# Reading a Lysine-Tryptophan Loop: Antibody Changes Against a DUF433 Protein

A lysine followed directly by a tryptophan gives this target site its character: a positive charge beside a broad aromatic surface, both on a loop. The target was a DUF433 domain-containing protein from Archaea, and the binder was an antibody Fv, a heavy-chain and a light-chain variable domain. Every structure and every outcome below was computed; nothing was measured, so the binding verdicts are predictions.

Target sequence: MVLLPGYKWLEVVPGRRGGRPTVKGTRITVDDILEALANGWSVEEVADNYRIPIEAVYEALRYALETLRKVEVVAVESTS

Starting antibody: VH: QVQLQQPGAELVKPGASVKLSCKASGYTSTDYDFHWVKQRPGHGLEWIGEIIFANGNTNYNEKIQKKATLTADKSSSTAFMQLSSLTSEDSAVYYCARVHIFTNDQVWGAGTTVTVSS VL: DILLTQSPAILSVSPGERVSFSCRASQSILELVHWYQQRTNGSPRLLIKYAKTSVSGIPSRFSGSGSGTDFTLSINSVESEDIANYYCQQTWTITSTFGSGTKLEIK

Structure prediction before any mutation:
Amino acid sequence: MVLLPGYKWLEVVPGRRGGRPTVKGTRITVDDILEALANGWSVEEVADNYRIPIEAVYEALRYALETLRKVEVVAVESTS
Amino acid sequence: QVQLQQPGAELVKPGASVKLSCKASGYTSTDYDFHWVKQRPGHGLEWIGEIIFANGNTNYNEKIQKKATLTADKSSSTAFMQLSSLTSEDSAVYYCARVHIFTNDQVWGAGTTVTVSS
Amino acid sequence: DILLTQSPAILSVSPGERVSFSCRASQSILELVHWYQQRTNGSPRLLIKYAKTSVSGIPSRFSGSGSGTDFTLSINSVESEDIANYYCQQTWTITSTFGSGTKLEIK
């Protein structure tokens, strides 16, 4: 198991879901949570349906936002 | 209805340590976390840290000097906070709170007043 | 660092008036703000969780609103028992923080 600093409810386990972050003790990925939210589920509905802490749903959102920020820093625009 | 029992007061000499208890009045399942909050006289609330009752893992406030060590005893439904190397700035009321990880239901103790005086 | 700025420091209102408490976060924290009441010599009491979700046992006159950076706690008809300090708390980061508080006085 690999720790994710700054996250109470997320972990990376080698071999689980291709190494994607999951909610601790589950196979539910950050991607699964984001997909449910994008399909119109509320945070409470996601937490209840997946039987995960409501804080884990918010941590998935934070993980996604922080990851997107890192990608934008690396991106290079070309205007040629 | 669960209540959290905290000792009312602790008098401690500078440089010493004190261990504060927070006992739930009934069974506490592993679906709870315990949080500790400091309030100095005339000041607001300051989060100290938390302990995850299921596995004993802790998170501490990284923005303040670490004085606290959190532990728990599942068999007695009790959370503990040990404060070390005490100074007058550690004189405060220390609250514990039990938080359900799925419902966010909270129970707060009445707080322990720690006085650090020579 | 996430700072929560509560304003004003003191609110003074008459019984029966509507009052609103402001909490502003230094960055977007979605709806991870919680509101507490603390009466003199009392423990904090959770009033509203996740910006606007009601808490069992809390009078319906308390409500919350806001998202992102600006959050409001409201009491639609203030009662004398509401004399207290009111704090907001963020839980977006593991290290939680509280605002400095707003004291409610009844004139």
């Amino acid at each position: 198991m690999v720790l994710l600093p700054g996250y109470k409810w997320l972990e990376v386990v080698p071999g689980r879901r291709g190494g994607r972050p999951t909610v601790k003790g589950t196979r539910i990925t950050v991607d699964d949570i984001l997909e449910a939210l994008a399909n119109g589920w509320s945070v409470e509905e996601v937490a209840d349906n997946y039987r995960i802490p409501i804080e884990a749903v918010y941590e998935a959102l934070r993980y996604a936002l922080e990851t997107l920020r890192k990608v934008e820093v690396v991106a290079v625009e070309s205007t040629s | 209805q669960v209540q959290l029992q905290q000792p009312g007061a602790e008098l401690v000499k500078p440089g010493a340590s004190v261990k504060l208890s927070c006992k739930a009045s009934g069974y506490t399942s592993t679906d709870y976390d315990f949080h500790w909050v400091k309030q100095r006289p005339g000041h607001g609330l300051e989060w100290i840290g938390e302990i995850i009752f299921a596995n004993g893992n802790t998170n501490y406030n990284e923005k303040i000097q670490k004085k606290a060590t959190l532990t728990a005893d599942k068999s007695s439904s009790t959370a503990f906070m040990q404060l070390s190397s005490l100074t007058s700035e550690d004189s405060a009321v220390y609250y514990c709170a039990r938080v359900h990880i799925f419902t966010n239901d909270q129970v707060w103790g009445a707080g322990t007043t720690v006085t650090v005086s020579s | 660092d996430i700072l929560l700025t509560q304003s004003p420091a003191i609110l003074s209102v008459s019984p029966g008036e509507r009052v609103s408490f402001s909490c502003r976060a230094s960055q977007s924290i979605l709806e991870l703000v919680h509101w507490y009441q603390q009466r003199t010599n009392g423990s904090p009491r959770l009033l509203i969780k996740y910006a606007k979700t009601s808490v069992s046992g809390i009078p319906s006159r308390f409500s919350g609103s806001g998202s992102g950076t600006d959050f409001t706690l409201s009491i639609n008809s203030v009662e004398s028992e509401d004399i207290a300090n009111y704090y907001c708390q963020q839980t977006w980061t593991i290290t939680s923080t509280f605002g400095s508080g707003t004291k409610l006085e009844i004139k």

Residues are numbered sequentially along each chain. In the starting model, heavy-chain Asp33 and Glu50 formed salt bridges with target Lys8, while heavy-chain Ile101 lay against target Trp9. Heavy-chain Phe102 covered target Arg51, Ile52 and Pro53. The light chain sat mostly over target helices, where Leu32 and Tyr50 met target Tyr58 and Trp92 met target Arg62 and Leu65. Each variant below was built on the current lead, meaning the best design up to that point.

## Heavy-chain Thr103His with light-chain Leu32Pro

This variant changed one residue in CDR-H3 and one in CDR-L1, and its predicted binding was improved over the starting design. Heavy-chain residue 103 had no lasting target contact before or after. Light-chain Pro32 still rested against target Tyr58, as Leu32 had, and nearby light-chain Trp92 gained contact with target Leu61. That extra nonpolar contact may have helped, but the two changes cannot be separated. Both were carried forward.

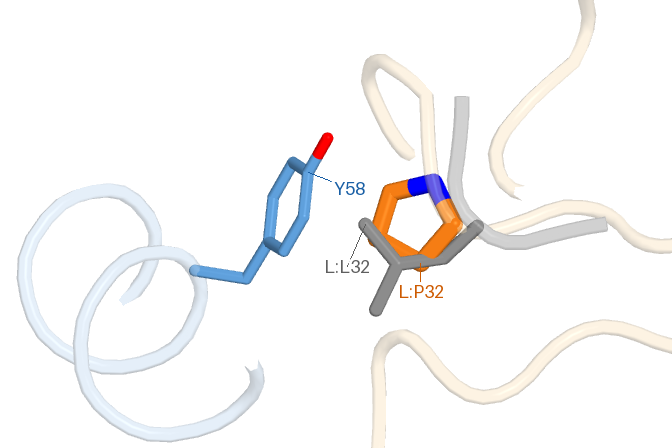
Light-chain Leu32Pro beside target Tyr58, with the old side chain in gray, the new one in orange and the target residue in blue. Here and below, any dashes link polar atoms that lie close in one sampled model; some don't hold up in repeat predictions, and the text doesn't count them.

## Heavy-chain Phe102Gly with light-chain Thr93Tyr

With changes in CDR-H3 and CDR-L3, this variant left predicted binding essentially unchanged, so the current lead stayed in place. Heavy-chain Phe102 had covered target Arg51, Ile52 and Pro53; Gly102, with no side chain to speak of, only grazed target Ala47 and Ile54. Light-chain Tyr93, in contrast, lay against target Arg62, which Thr93 had hardly met. The new aromatic contact may have offset the lost one.

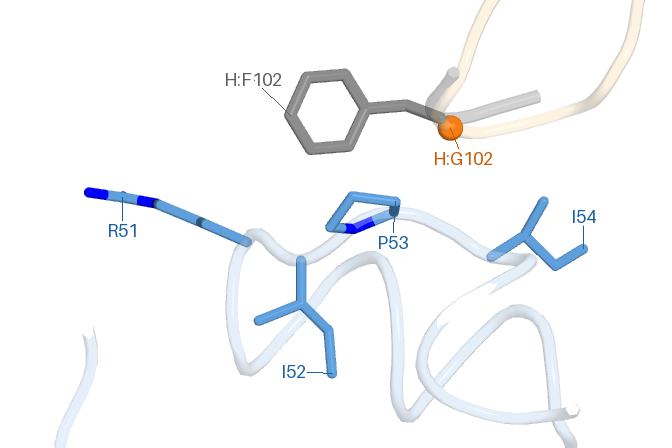
Heavy-chain Phe102Gly near target Arg51, Ile52, Pro53 and Ile54.

## Heavy-chain Asn59Gln with heavy-chain Phe102Ser

This variant, changed in CDR-H2 and CDR-H3, was predicted to bind far more weakly than the current lead and was set aside. Heavy-chain Asn59 had made only a marginal contact with target Lys8, and Gln59 made none that lasted. Ser102 kept just light contact with target Ile52, Pro53 and Ile54. A small polar side chain is a poor substitute for an aromatic ring on a nonpolar patch, which may be part of the reason. The contacts do not explain why the drop was so much larger than with Gly102, though the partner changes differed.

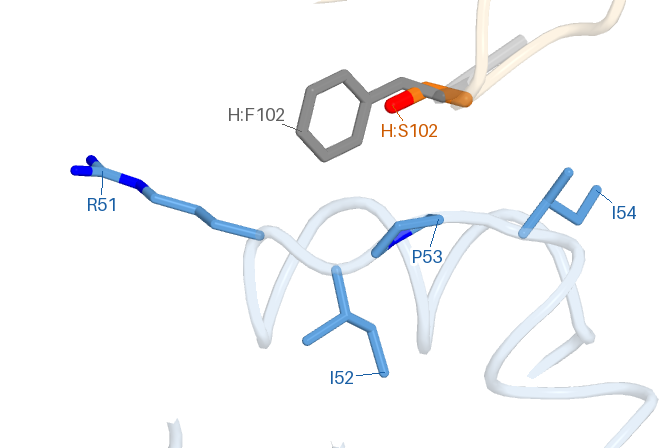
Heavy-chain Phe102Ser near target Arg51, Ile52, Pro53 and Ile54.

## Heavy-chain Phe102Trp with light-chain Pro32Ser

Computed binding went down sharply for this variant, and the current lead was kept. Heavy-chain Trp102 still met target Arg51 and Ile52 but lost Pro53. In CDR-L1, Ser32 gave up most of the contact Pro32 had made with target Tyr58, and neighboring light-chain Glu31 lost its hydrogen bond to that same tyrosine. Weaker hold on Tyr58 is a plausible contributor, although the bulkier Trp102 could have mattered as well.

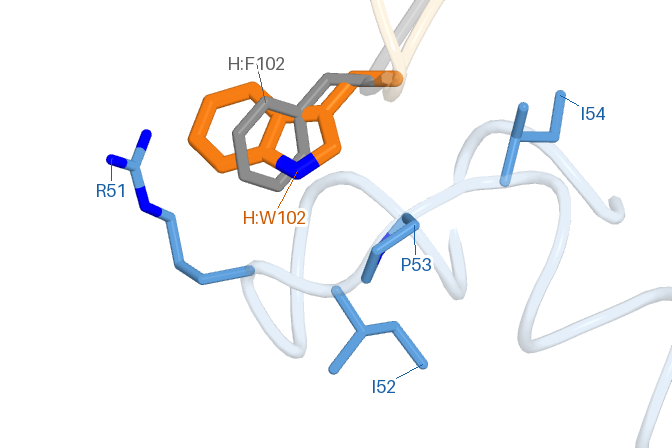
Heavy-chain Phe102Trp near target Arg51, Ile52, Pro53 and Ile54.

## Light-chain Thr53Ile with light-chain Thr93Ala

This pair, in CDR-L2 and CDR-L3, was predicted to bind worse than the current lead, and neither change was kept. Light-chain Ile53 made fuller contact with target Glu44 than Thr53 had, while Ala93 lost the slight touch on target Arg62. More contact did not mean better predicted binding here, perhaps because a greasy side chain offers little to a charged glutamate.

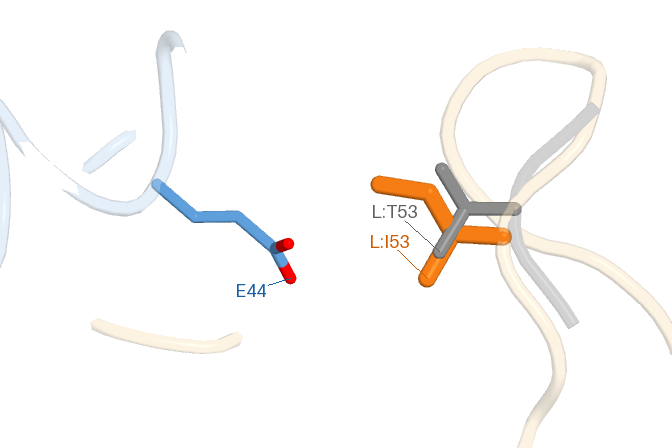
Light-chain Thr53Ile beside target Glu44.

## Heavy-chain Asn55Asp with heavy-chain His100Asn

Predicted binding was improved by this variant, which became the current lead. In CDR-H2, Asn55 had made no lasting target contact; Asp55 formed a salt bridge with target Lys24. In CDR-H3, residue 100 had no lasting contact either way. The new pairing of opposite charges is the likeliest reason for the gain, though His100Asn was never tested alone. Both changes were carried forward.

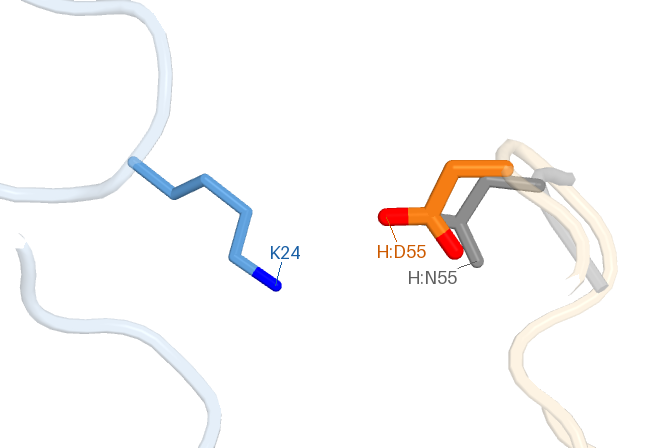
Heavy-chain Asn55Asp beside target Lys24.

## Heavy-chain Asn57Arg with light-chain Pro32Thr

This variant, altered in CDR-H2 and CDR-L1, was predicted to bind more tightly than the current lead and replaced it. Heavy-chain Asn57 had only brushed target Lys24. The longer Arg57 lay along Lys24 and formed a hydrogen bond to the backbone of target Lys8, despite bringing two positive charges close together. Light-chain Thr32 kept the contact with target Tyr58. The added hydrogen bond may have outweighed the charge repulsion, but the gain belongs to the pair. Arg57 and Thr32 both went forward.

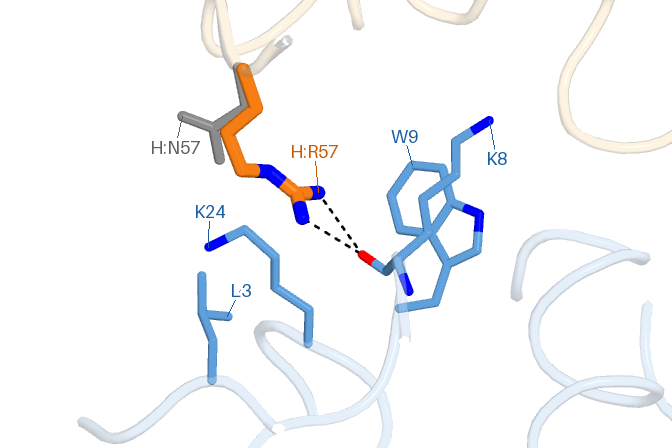
Heavy-chain Asn57Arg near target Leu3, Lys8, Trp9 and Lys24.

## Heavy-chain Ile101Pro with light-chain Thr91Ser

For this variant, with changes in CDR-H3 and CDR-L3, predicted binding was about the same, and the current lead stood. In that lead, heavy-chain Ile101 touched target Trp9 and Pro53 and shared a backbone-to-backbone hydrogen bond with target Ile54. Pro101 kept Trp9 and the hydrogen bond but exchanged Pro53 for target Glu55. Light-chain Ser91 lost a faint contact with Glu55. Keeping a nonpolar side chain on Trp9 may be why little was lost.

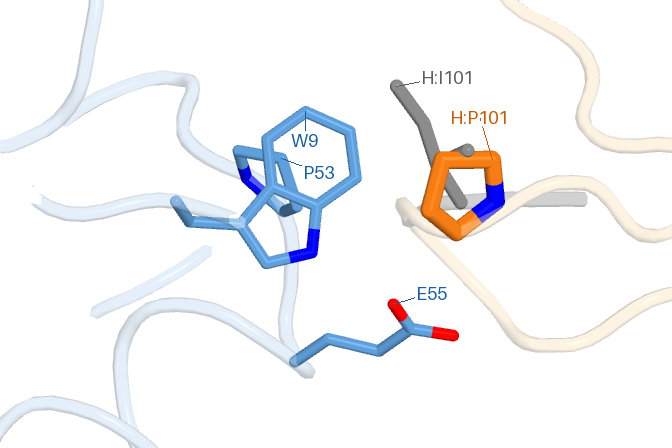
Heavy-chain Ile101Pro near target Trp9, Pro53 and Glu55.

## Heavy-chain Ile52Pro with heavy-chain Ile101Leu

This variant, changed in CDR-H2 and CDR-H3, was predicted to bind more weakly, and the current lead was retained. Heavy-chain Ile52 had lain against target Lys8, and Pro52 lost that contact. Leu101 still reached target Trp9 and Pro53, but the backbone hydrogen bond with target Ile54 was gone. Either loss could account for the decline.

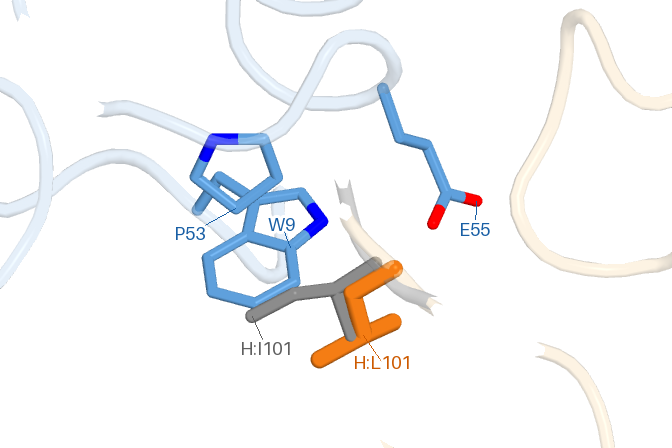
Heavy-chain Ile101Leu near target Trp9, Pro53 and Glu55.

## Light-chain Tyr50Gln with light-chain Trp92Thr

Removing two aromatic residues, one in CDR-L2 and one in CDR-L3, gave a variant with reduced predicted binding, and it was not adopted. Light-chain Gln50 kept contact with target Tyr58 but lost Ile54. Thr92 kept its backbone hydrogen bond to target Arg62, while the side-chain contacts with Arg62 and Leu65 disappeared. Light-chain Glu31 also let go of Tyr58. The lost aromatic surface probably contributed, with the share of each change unknown.

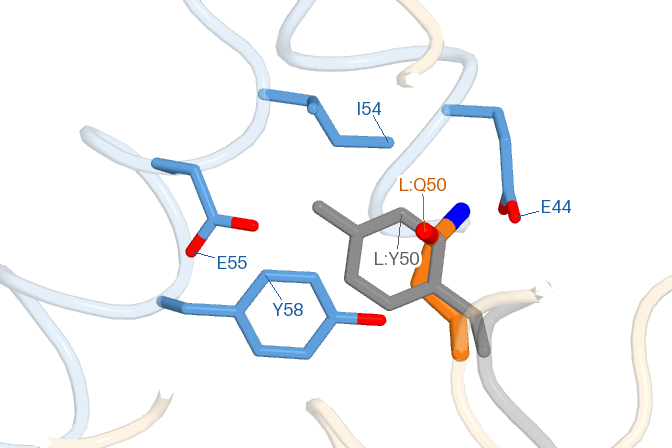
Light-chain Tyr50Gln near target Glu44, Ile54, Glu55 and Tyr58.

## Heavy-chain Arg57Glu with light-chain Leu30Phe

Reversing a charge in CDR-H2 while enlarging a CDR-L1 side chain produced a variant predicted to bind much worse, and the current lead held. Heavy-chain Glu57 formed a salt bridge with target Lys24, replacing a like-charge approach, but the hydrogen bond to the backbone of target Lys8 was lost. Light-chain Phe30 kept target Leu61 and added Leu65. Losing the Lys8 hydrogen bond may have hurt, yet the contacts alone do not explain so large a fall.

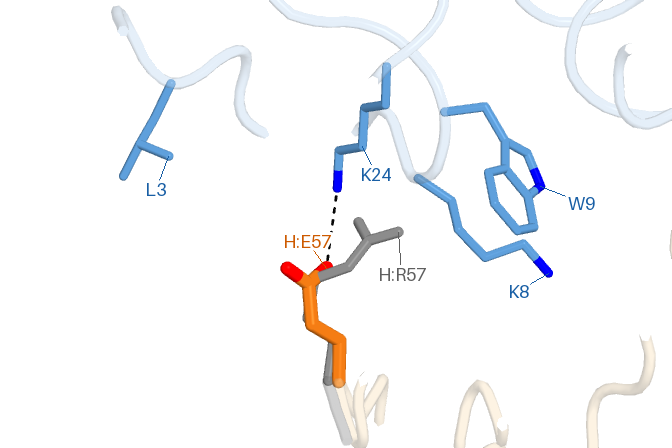
Heavy-chain Arg57Glu near target Leu3, Lys8, Trp9 and Lys24.

## Heavy-chain Ile101Val with light-chain Thr32Ala

Computed binding went down for this variant, which trimmed side chains in CDR-H3 and CDR-L1, so the current lead remained. Heavy-chain Val101 preserved every listed contact of Ile101, and light-chain Ala32 still met target Tyr58. What vanished was the contact of neighboring light-chain Glu31 with Tyr58, including its hydrogen bond. That loss may explain the result, since the changed residues themselves kept their partners.

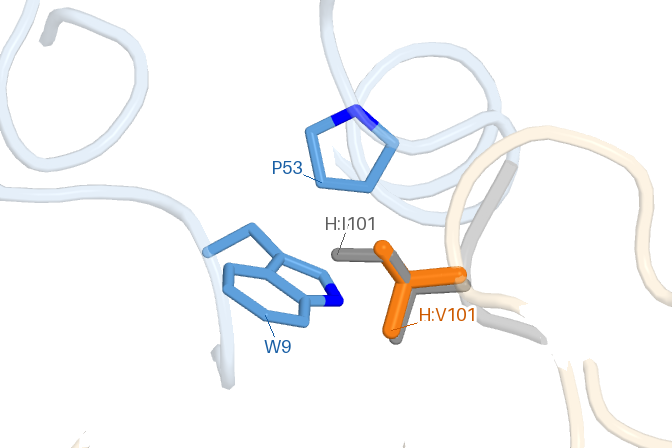
Heavy-chain Ile101Val near target Trp9 and Pro53.

## Heavy-chain Phe102Tyr with light-chain Trp92Phe

This variant exchanged one aromatic residue for another in both CDR-H3 and CDR-L3; it was predicted to bind worse than the current lead and was dropped. Heavy-chain Tyr102 kept target Ile52 and Pro53 but lost Arg51. Light-chain Phe92 retained its backbone hydrogen bond and side-chain contact with target Arg62 but no longer reached Leu65. The smaller ring at position 92 may have covered too little surface.

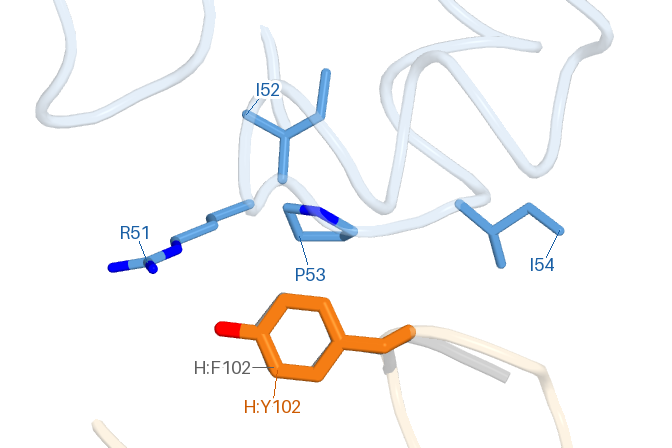
Heavy-chain Phe102Tyr near target Arg51, Ile52, Pro53 and Ile54.

## Heavy-chain Asp55Asn with light-chain Thr91Glu

Here CDR-H2 lost a negative charge and CDR-L3 gained one, and predicted binding was greatly reduced; the current lead stayed. Heavy-chain Asp55 by then made only slight contact with target Lys24, and Asn55 made none that lasted. Heavy-chain Arg57 also drew away from Lys24, and light-chain Glu31 lost its hydrogen bond to target Tyr58. Light-chain Glu91 remained at the edge of target Glu55, where like charges would be expected to repel.

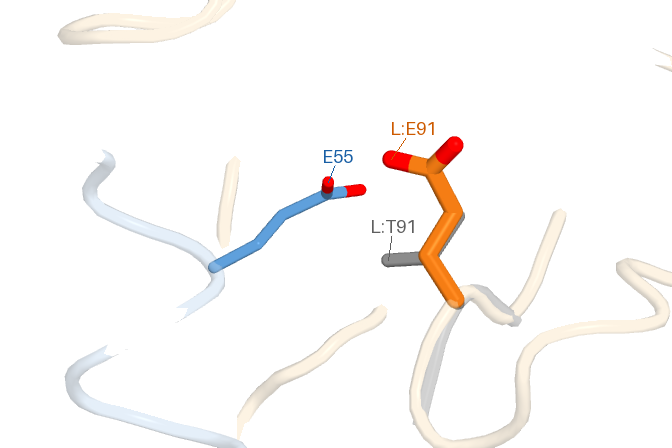
Light-chain Thr91Glu beside target Glu55.

## Heavy-chain Phe102Val with light-chain Tyr50Phe

This variant, changed in CDR-H3 and CDR-L2, had reduced predicted binding and did not displace the current lead. Heavy-chain Val102 spread only faint contacts over target Ala47, Asp48, Ile52, Pro53 and Ile54, whereas light-chain Phe50 kept both target Ile54 and Tyr58. The smaller, nonaromatic side chain at heavy-chain position 102 is a reasonable suspect, though Tyr50 also lost its hydroxyl.

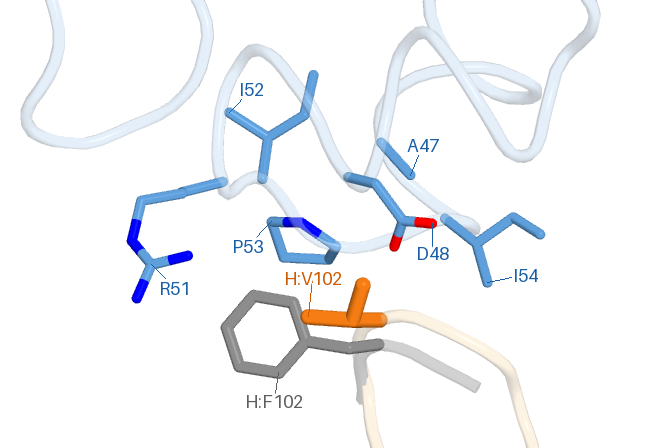
Heavy-chain Phe102Val near target Ala47, Asp48, Arg51, Ile52, Pro53 and Ile54.

## Light-chain Thr32Leu with light-chain Thr53Asn

Restoring the starting leucine in CDR-L1 while changing CDR-L2 gave a variant predicted to bind more weakly, and the current lead was kept. Light-chain Leu32 still lay against target Tyr58, and Asn53 touched target Glu44 as lightly as Thr53 had. The contacts do not explain the decline.

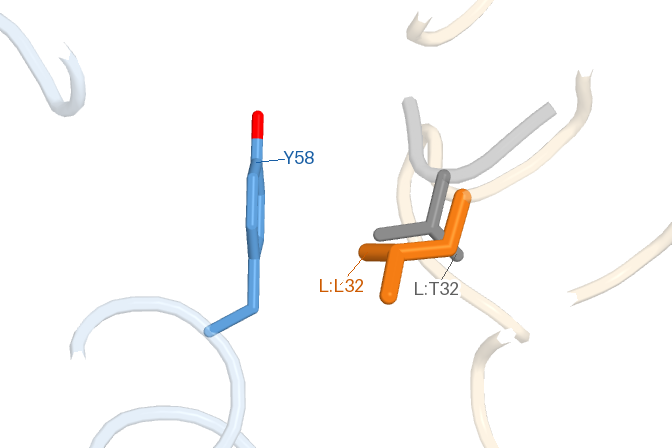
Light-chain Thr32Leu beside target Tyr58.

## Heavy-chain Asp33Glu with light-chain Thr53Lys

Predicted binding was unchanged, within the resolution of the ranking, when CDR-H1 and CDR-L2 were altered together, and the current lead was not replaced. Heavy-chain Glu33 preserved the salt bridge with target Lys8 and no longer crowded target Glu55. Light-chain Lys53 formed a new salt bridge with target Glu44. Keeping the acid at position 33 fits the steady result, but why the additional salt bridge brought no benefit is unclear.

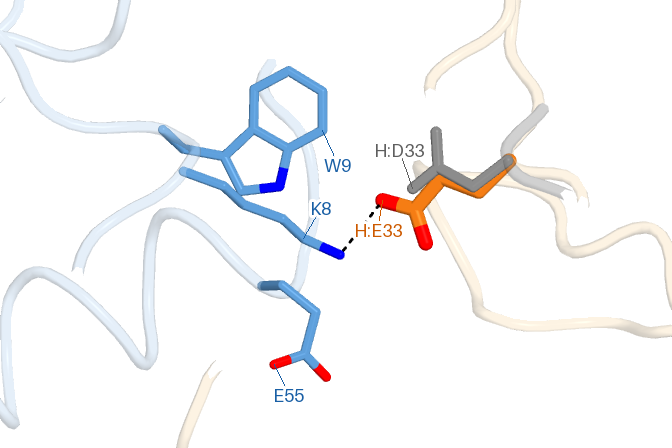
Heavy-chain Asp33Glu near target Lys8, Trp9 and Glu55.

## The overall best design

The best design was the variant that introduced heavy-chain Arg57 and light-chain Thr32. It also carried heavy-chain Asp55, Asn100 and His103, and it was predicted to bind far better than the starting antibody.

Final antibody: VH: QVQLQQPGAELVKPGASVKLSCKASGYTSTDYDFHWVKQRPGHGLEWIGEIIFADGRTNYNEKIQKKATLTADKSSSTAFMQLSSLTSEDSAVYYCARVNIFHNDQVWGAGTTVTVSS VL: DILLTQSPAILSVSPGERVSFSCRASQSILETVHWYQQRTNGSPRLLIKYAKTSVSGIPSRFSGSGSGTDFTLSINSVESEDIANYYCQQTWTITSTFGSGTKLEIK

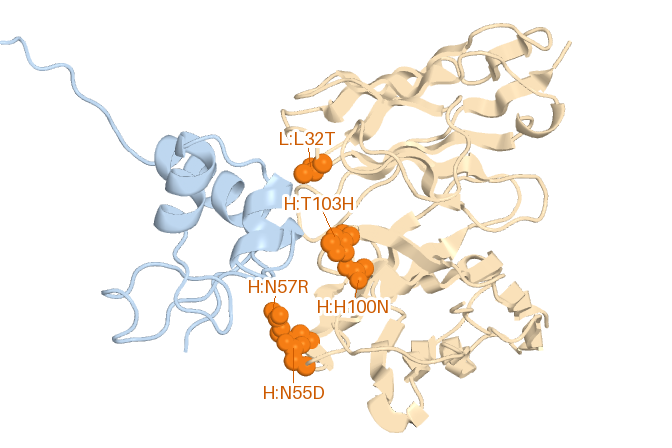
The whole final complex, with the target in pale blue, the binder in pale orange and the side chains that differ from the start as orange spheres.

## What this target wants from a binder

The predictions favored acidic heavy-chain residues around target Lys8. Asp33 and Glu50 both paired with it, and Glu33 appeared tolerable in place of Asp33. At the edge of CDR-H2, they favored Asp55 and Arg57 near target Lys24; Asn55 and Glu57 each appeared in much weaker variants, always with a second change.

Heavy-chain position 101 called for a nonpolar side chain against target Trp9. Ile101 was the safest choice, and Pro101 was tolerated. At position 102, Phe was never bettered: Ser, Trp, Tyr and Val all came in weaker variants, although Gly102 broke even alongside light-chain Tyr93.

On the light chain, the predictions favored Tyr50 and Trp92 as aromatic cover for the target helices, and Thr32 beside target Tyr58. Ser, Ala and Leu at position 32 all accompanied losses, and variants that lost Glu31's hydrogen bond to Tyr58 consistently fared worse. Thr53 needed no replacement.

The predictions advised against shrinking aromatic contacts, placing acid near target Glu55, or assuming that any new salt bridge will help. Because every variant paired two changes, these preferences remain guides, not isolated effects.